# Shaping a minibinder interface against a DUF1795 protein

The target is a DUF1795 domain-containing protein from Flavobacterium. Its binding site is a methionine-rich surface of β-strands, bordered by a helix and by loops carrying polar and charged residues.

Target sequence: MKKLLKQKMLLFVSFIFFTTAVFAQEDDAVEEEMTQVAIDMKFNKSLYPMNEGNMYYSDTPKAVIMAMEVPQKYSEMKAELDSESQPEDLKNTKKGEFEEAGTKVIYFTGIMTDDTGKEIFMEILVKKATEDTCIMITSMYELSAKEKFSKEARKAILSAKIVQ

The starting design is a 67-residue minibinder that meets this site mainly through the first and third of its three helices.

Starting sequence: SGKSFFEAVLILSIKYLFAYFNRLDSRSSFKEEVEELFEEEEEYAKENLDPEEYEAFQRVIEQLRRQ

In silico complex, binder last:
């Protein structure tokens, strides 16, 4: 399948090139400013010795924590929380909202299995960033390393700030 | 459409981070795999989200590309 897709790329690339060139022309300077989002977070960064942008990770045990800004209002995300959206490969899913120190946080958690058979704990946390956006943190770690990593996503979301 | 913007972003975030998670043991072709993921999820979003939500979803993808 991947090889077949690559062989058809010649015709597909020329079509995409024409459409993207039309849309990309006027937004170059604005796009750079609008897509550069740095998010400052407080958590134990020594547990995640490697970093790329808003992503921090560890190889052994495997763990990743990532932040992003999502262009949707918190109230709209909360209204969608009760929808029946569960990825099929997740076990023991939990979702809801908590409030700590005046900050409301949406959570979604579950257990998934990596391609070697290890169980992975997944956690998504969302809080309001601006009137029209949220900060979303996505965290994954080997379930067997729960005692090492389990507190870090909550620390991160409660302290997260978009850097100007 | 019958899917929400939150569900689309949640699935994208999970798949993106899971691909990164698996890269720690495996291939150096992470960028190529992630671009295939972005194309698939963007096509799904185009078919299932309203135009304003689709544009917002594209901004999330661009944020991940800039990392």
């Amino acid at each position: 399948m991947k090889k077949l897709l690559k062989q058809k790329m010649l015709l597909f690339v020329s079509f995409i090139f024409f459409t993207t060139a039309v849309f990309a022309q006027e937004d170059d300077a604005v796009e750079e400013e609008m897509t550069q989002v740095a998010i400052d977070m407080k958590f134990n960064k020594s547990l995640y010795p490697m970093n790329e942008g808003n992503m921090y990770y560890s190889d052994t045990p495997k763990a990743v924590i990532m932040a992003m800004e999502v262009p949707q209002k918190y109230s709209e995300m909360k209204a969608e929380l009760d929808s029946e959206s569960q990825p099929e490969d997740l076990k023991n899913t939990k979702k809801g909202e908590f409030e700590e120190a005046g900050t409301k946080v949406i959570y979604f958690t579950g257990i998934m299995t990596d391609d070697t058979g290890k169980e992975i704990f997944m956690e998504i946390l969302v809080k309001k960033a601006t009137e029209d956006t949220c900060i979303m943190i996505t965290s994954m770690y080997e379930l067997s390393a729960k005692e090492k990593f389990s507190k870090e996503a909550r620390k991160a979301i409660l302290s997260a700030k978009i850097v100007q | 459409s019958g899917k929400s913007f939150f569900e689309a972003v949640l699935i994208l975030s999970i798949k993106y981070l899971f691909a990164y998670f698996n890269r720690l043991d495996s291939r150096s072709s992470f960028k190529e795999e992630v671009e295939e993921l972005f194309e698939e999820e963007e096509e799904y979003a185009k078919e299932n989200l309203d135009p304003e939500e689709y544009e917002a979803f594209q901004r999330v993808i661009e944020q991940l590309r800039r990392q």

Every structure and every effect on binding described here is predicted by computation rather than measured. Each design modifies the working design, the best one so far. Residues belong to the binder unless assigned to the target.

## 1. F5->L/F18->P/R59->T/L64->A

Predicted affinity decreases sharply with F5->L/F18->P/R59->T/L64->A, and the starting design is kept. Originally, F5 rests on target V70 and Q72, F18 on target M112, T113, D114 and M140, R59 on target P71, and L64 on target M66. The variant cannot be placed reliably. Proline may disrupt helix 1, although its effect is not isolated.

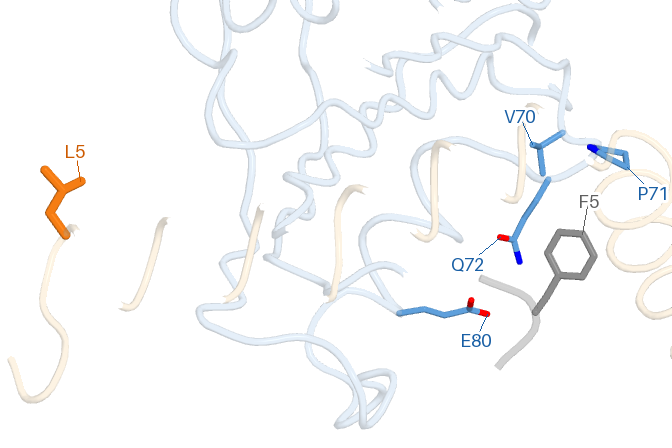
F5->L, with the variant laid onto the earlier pose, shows the old side chain in gray, the new in orange, and target V70, P71, Q72 and E80 in blue. Here and below, any dashes link polar atoms that lie close in one sampled model; some don't hold up in repeat predictions, and the text doesn't count them.

## 2. S4->T/E7->Q/R66->S

S4->T/E7->Q/R66->S is predicted to strengthen binding and becomes the working design. T4 preserves the hydrogen bond to target E80, Q7 bonds to the backbone of target S85, and S66 gives up a salt bridge with target E31. Removing a negative charge near the acidic target E80 may help, but the three substitutions share the credit.

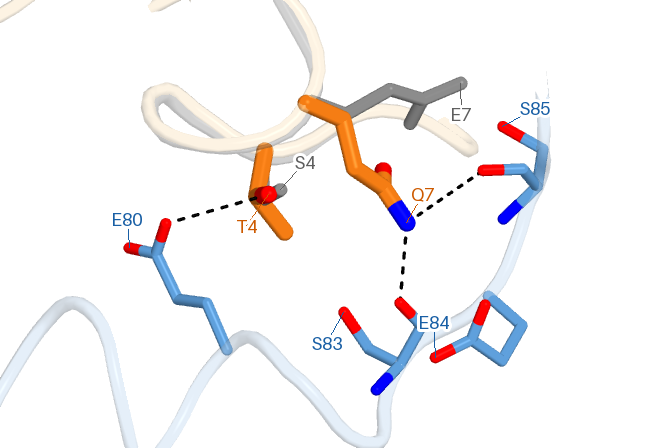
E7->Q and S4->T are shown with target E80, S83, E84 and S85.

## 3. F5->S/V9->T/F18->M

F5->S/V9->T/F18->M is predicted to be strongly deleterious and is discarded. The binder shifts, and S5 trades packing against target V70 and P71 for a hydrogen bond to target Q72. T9 also loses target V70, while M18 retains most of the phenylalanine's contacts. Loss of nonpolar cover around target V70 is a plausible cause.

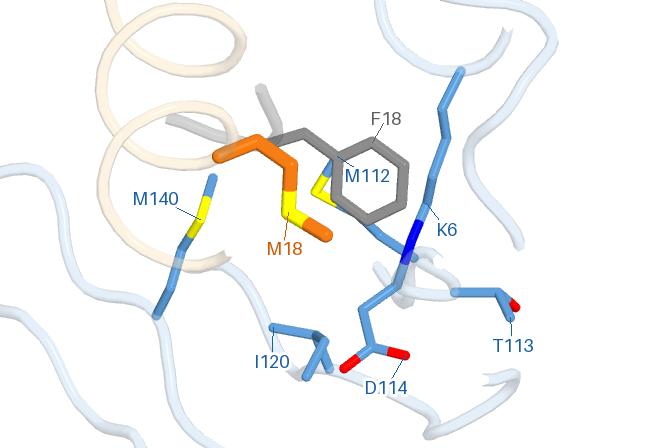
F18->M is shown with target M112, T113, D114 and M140.

## 4. F5->D/L10->M/Y16->E/R27->I

F5->D/L10->M/Y16->E/R27->I is predicted to weaken binding greatly and is rejected. No dependable pose emerges. The substitutions put carboxylates where aromatic rings met target V70, P71 and M66, and burying those charges would probably be costly. The former L10 touches target F108 and I124, whereas R27 has no stable partner.

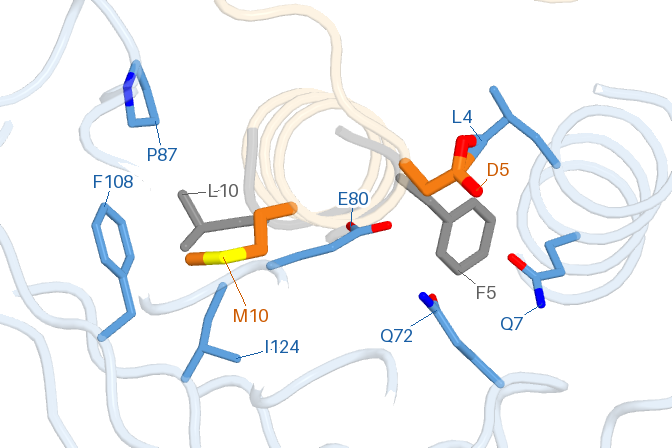
F5->D and L10->M appear with target Q72, E80, P87, F108 and I124.

## 5. Y16->F/V60->T/L64->F

With Y16->F/V60->T/L64->F, predicted affinity decreases steeply, so the working design stands. In a shifted pose, F16 loses target M66 and T60 only grazes target M68 and P71, while F64 keeps the leucine's partners. Threonine resembles valine in shape, but its hydroxyl may suit this nonpolar patch poorly.

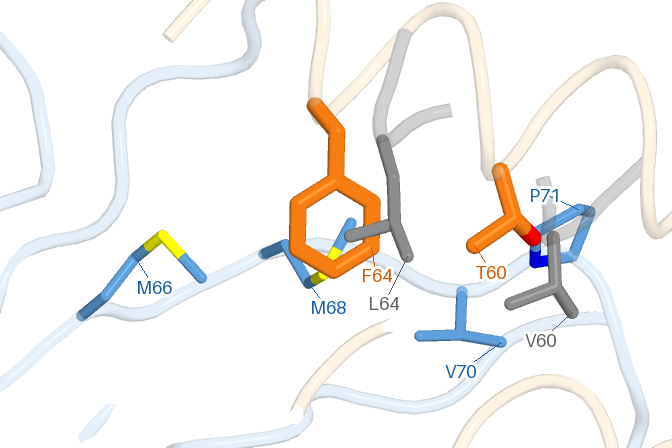
V60->T and L64->F are drawn with target M66, M68, V70 and P71.

## 6. I14->A/F21->N/V60->I

A large decrease in predicted affinity follows I14->A/F21->N/V60->I, which is dropped. I14 packs among target P87, M112, M122, I124 and M140, a cluster that alanine scarcely reaches. N21 holds target K62 but loses the other contacts, including target I120 and M140. These losses of hydrophobic packing probably outweigh the contact I60 adds with target V70.

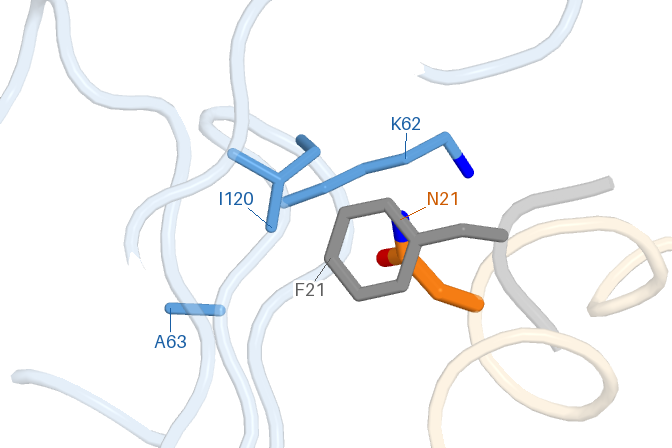
F21->N is shown with target K62, A63 and I120, the old binder laid onto the new pose.

## 7. I11->M

I11->M is predicted to be neutral and is not retained. Both side chains lie against target P87, suggesting that methionine's extra reach and flexibility offer little at this loop.

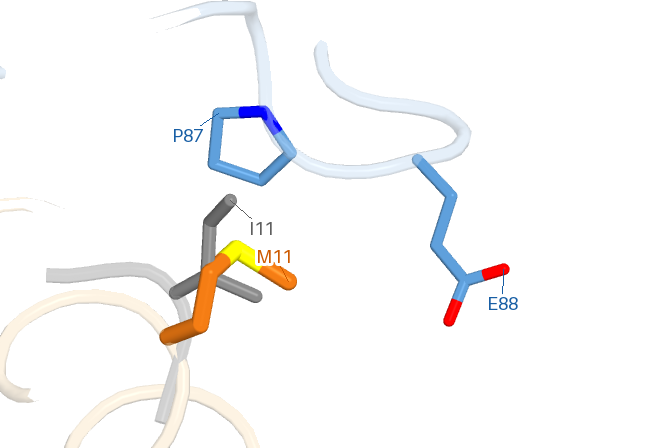
I11->M appears with target P87 and E88.

## 8. L24->K

Predicted affinity increases with L24->K, which enters the working design. L24 touches target K62, whereas K24 has no lasting contact. Its neighbor R23, however, gains a salt bridge with target D59, despite also approaching the positive target K62. The benefit belongs to this one substitution and may act indirectly, through the arrangement of the loop.

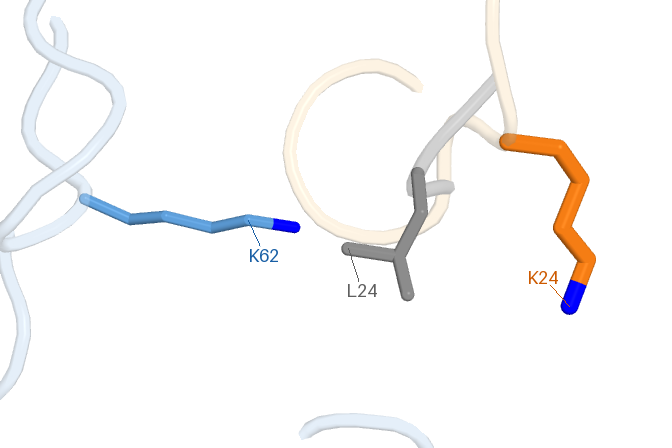
L24->K is shown with target K62.

## 9. I11->Y/S13->V/A56->F

I11->Y/S13->V/A56->F is predicted to weaken binding severely and is set aside. Y11 gains a hydrogen bond to target E84, V13 adds target M68, and F56 stays on target P71. Yet the binder moves, losing the packing of T4 on target E80 and V9 on target V70. The added bulk may prevent it from seating as before.

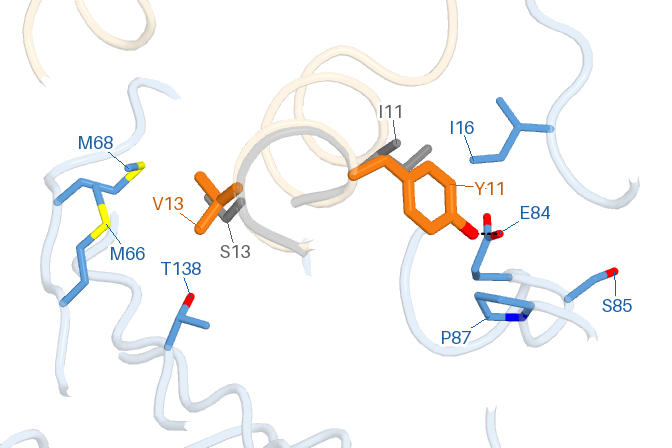
S13->V and I11->Y are shown with target M68, E84, P87 and T138, the old binder laid onto the new pose.

## 10. L17->F/R59->M

L17->F/R59->M is predicted to be deleterious and is not adopted. F17 meets the same target residues as leucine, V64, M66, T138 and M140, and M59 packs against target M34 and P71. Elsewhere, F5, V9 and S13 each lose a contact, so the rigid ring may disturb the fit along helix 1.

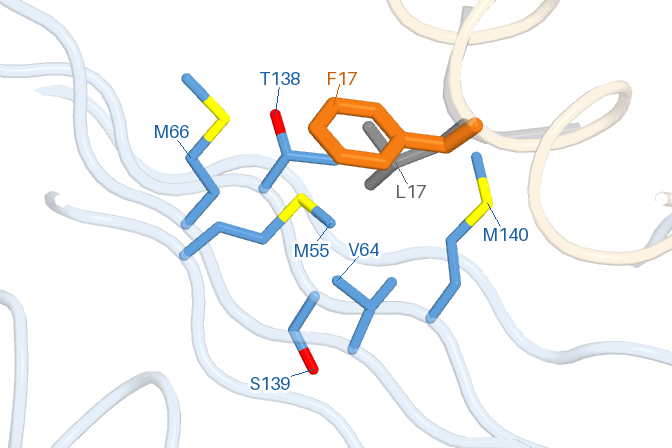
L17->F is drawn with target V64, M66, T138 and M140.

## 11. Q7->H/L17->M

Predicted affinity is essentially unchanged by Q7->H/L17->M, and the working design stays. H7 hydrogen-bonds to target E84 in place of target S83. M17 keeps the leucine's partners and adds target I65, suggesting that a flexible aliphatic chain is acceptable here.

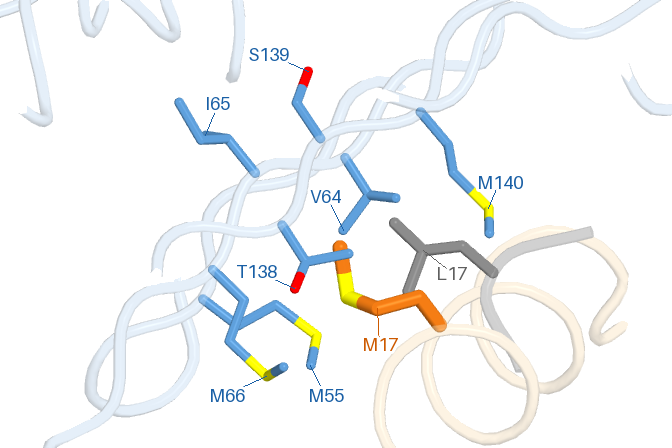
L17->M appears with target V64, I65, M66, T138 and M140.

## 12. Q7->E/L10->Q/V60->Y/Q67->F

Q7->E/L10->Q/V60->Y/Q67->F decreases predicted affinity and is discarded. E7 loses the hydrogen bond to target S83, Q10 loses target F108, and Y60 exchanges target P71 for target V70. F67 packs broadly but cannot reproduce glutamine's hydrogen bonds to the backbone of target N54 and M55. The new packing apparently fails to repay the combined losses.

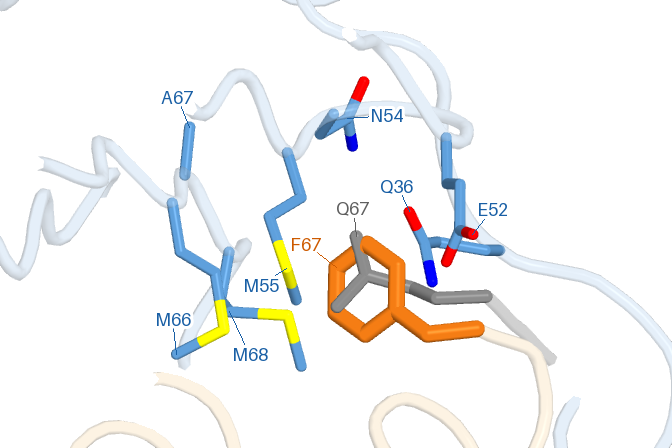
Q67->F is shown with target Q36, N54, M55, M66 and M68.

## 13. Y20->F/F21->L

Y20->F/F21->L is predicted to be beneficial, and both substitutions are carried forward. F20 surrenders hydrogen bonds to target S58 and D59 and lies against target M55 and Y57. L21 retains most of the former ring's partners, including target V64, I120 and M140. Slightly smaller nonpolar side chains may fit this end of the site better, though neither is tested alone.

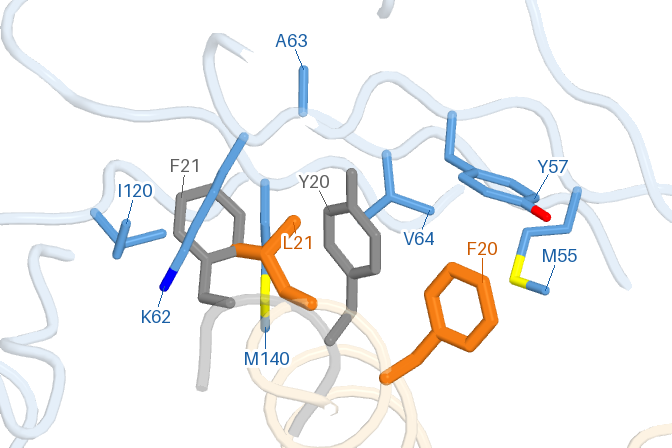
F21->L and Y20->F are drawn with target M55, Y57, V64, I120 and M140.

## 14. N22->W/K31->I/Q67->I

N22->W/K31->I/Q67->I is predicted to weaken binding and is rejected. W22 exchanges a hydrogen bond to target K62 for one to target D114 and adds packing, while I31 loses target F17. I67 forfeits the bond to the backbone of target N54. The pose also shifts, separating V9 from target V70, and these losses may outweigh the tryptophan's gains.

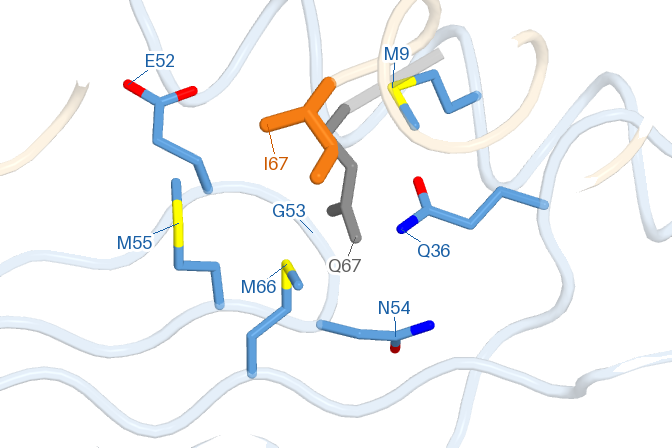
Q67->I appears with target Q36, E52, N54, M55 and M66.

## 15. L10->H/E35->K/E40->Q/R59->D

Predicted affinity decreases with L10->H/E35->K/E40->Q/R59->D, leaving the working design in place. In an altered pose, H10 hydrogen-bonds to target Q86 but holds a polar ring against the nonpolar target F108 and I124, which may be unfavorable. D59 loses target P71, another possible cost. Positions 35 and 40 have no consistent target partner before or after.

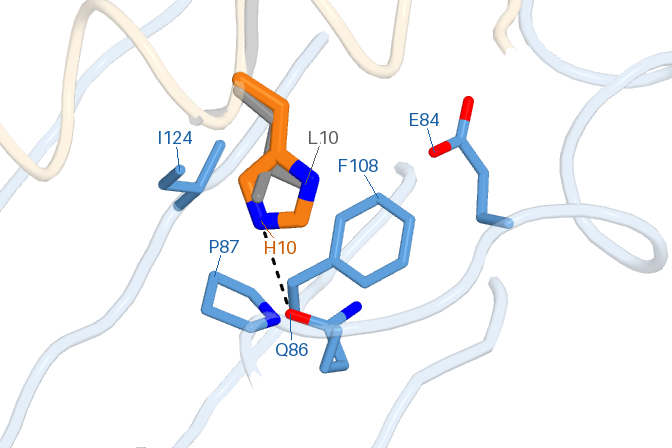
L10->H is shown with target Q86, P87, F108 and I124.

## 16. I14->K/E40->D/E62->D

I14->K/E40->D/E62->D is predicted to be neutral and is not carried forward. K14 preserves most of the isoleucine's packing and forms a salt bridge with target D89. Its hydrocarbon stem probably fills the space that alanine leaves empty, while its charge finds a partner. Positions 40 and 62 remain without steady contacts.

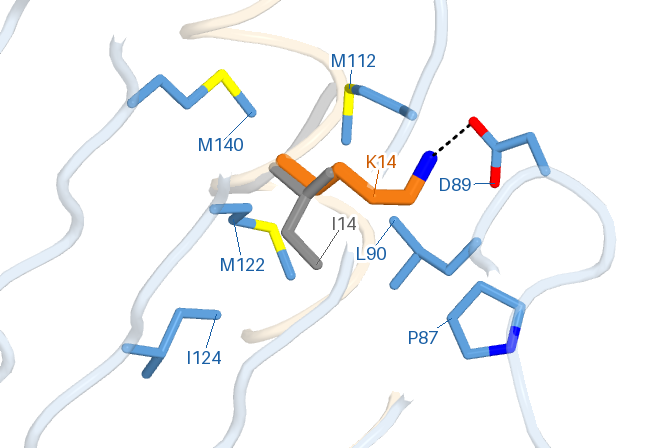
I14->K is drawn with target D89, L90, M112, M122 and M140.

## 17. F6->A/L10->A/F18->K/A56->G

F6->A/L10->A/F18->K/A56->G is predicted to strengthen binding and becomes the working design. A6 keeps target M77, E80 and L81 but loses target I106, V126 and M136. A10 and G56 make only glancing contacts, and K18 retains just target M112. As the binder shifts, F5 and Q7 gain backbone-mediated hydrogen bonds with target E80, and L21 gains one with target K62. Smaller side chains may let helix 1 settle more favorably, but the contacts do not fully explain the gain.

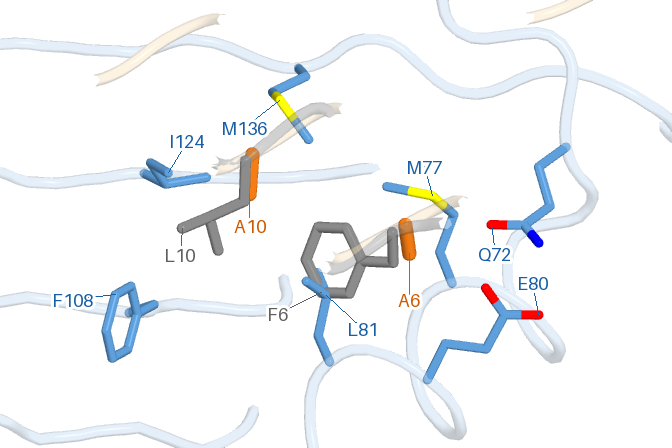
F6->A and L10->A appear with target M77, E80, L81, F108, I124 and M136.

## What the target wants from a binder

Design 17 is the best overall, with a confidently modelled interface and a large predicted improvement over the start. It combines the substitutions of designs 2, 8, 13 and 17.

Final sequence: SGKTFAQAVAILSIKYLKAFLNRKDSRSSFKEEVEELFEEEEEYAKENLDPEEYEGFQRVIEQLRSQ

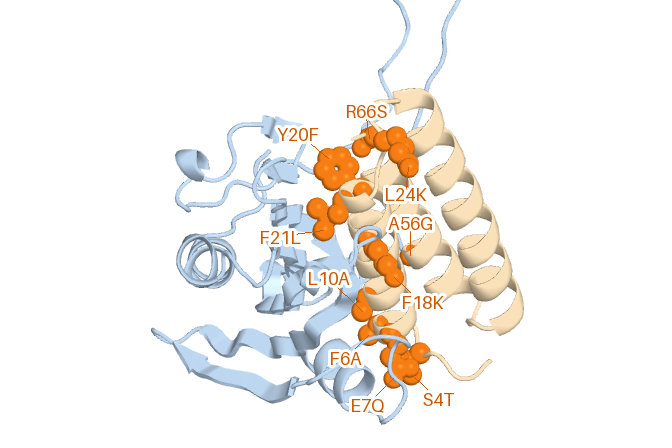
The final complex shows the target in pale blue, the binder in pale orange, and side chains that differ from the start as orange spheres.

The predictions favor a hydrophobic stripe along helix 1. F5 and V9 cover target V70, and every design replacing F5 fares far worse, though always alongside other substitutions. Position 14 appears to need a substantial hydrocarbon segment against target M122 and M140. Leucine or methionine suits position 17, phenylalanine at 20 covers target M55 and Y57, and leucine at 21 meets target V64 and M140. On helix 3, the favored designs keep V60 on target M68, L64 on target M66 and M68, and R59 beside target P71.

Around this core, the predictions favor polar partners: T4 and Q7 near target E80, R23 paired with target D59 when lysine occupies position 24, and Q67 bonded to the backbone of target N54 and M55. They disfavor combinations that put proline in helix 1, short polar residues at positions 5, 9, 21 or 60, or hydrophobic residues at 67. Extra bulk is no reliable route to higher predicted affinity, and the best design carries alanine at both 6 and 10.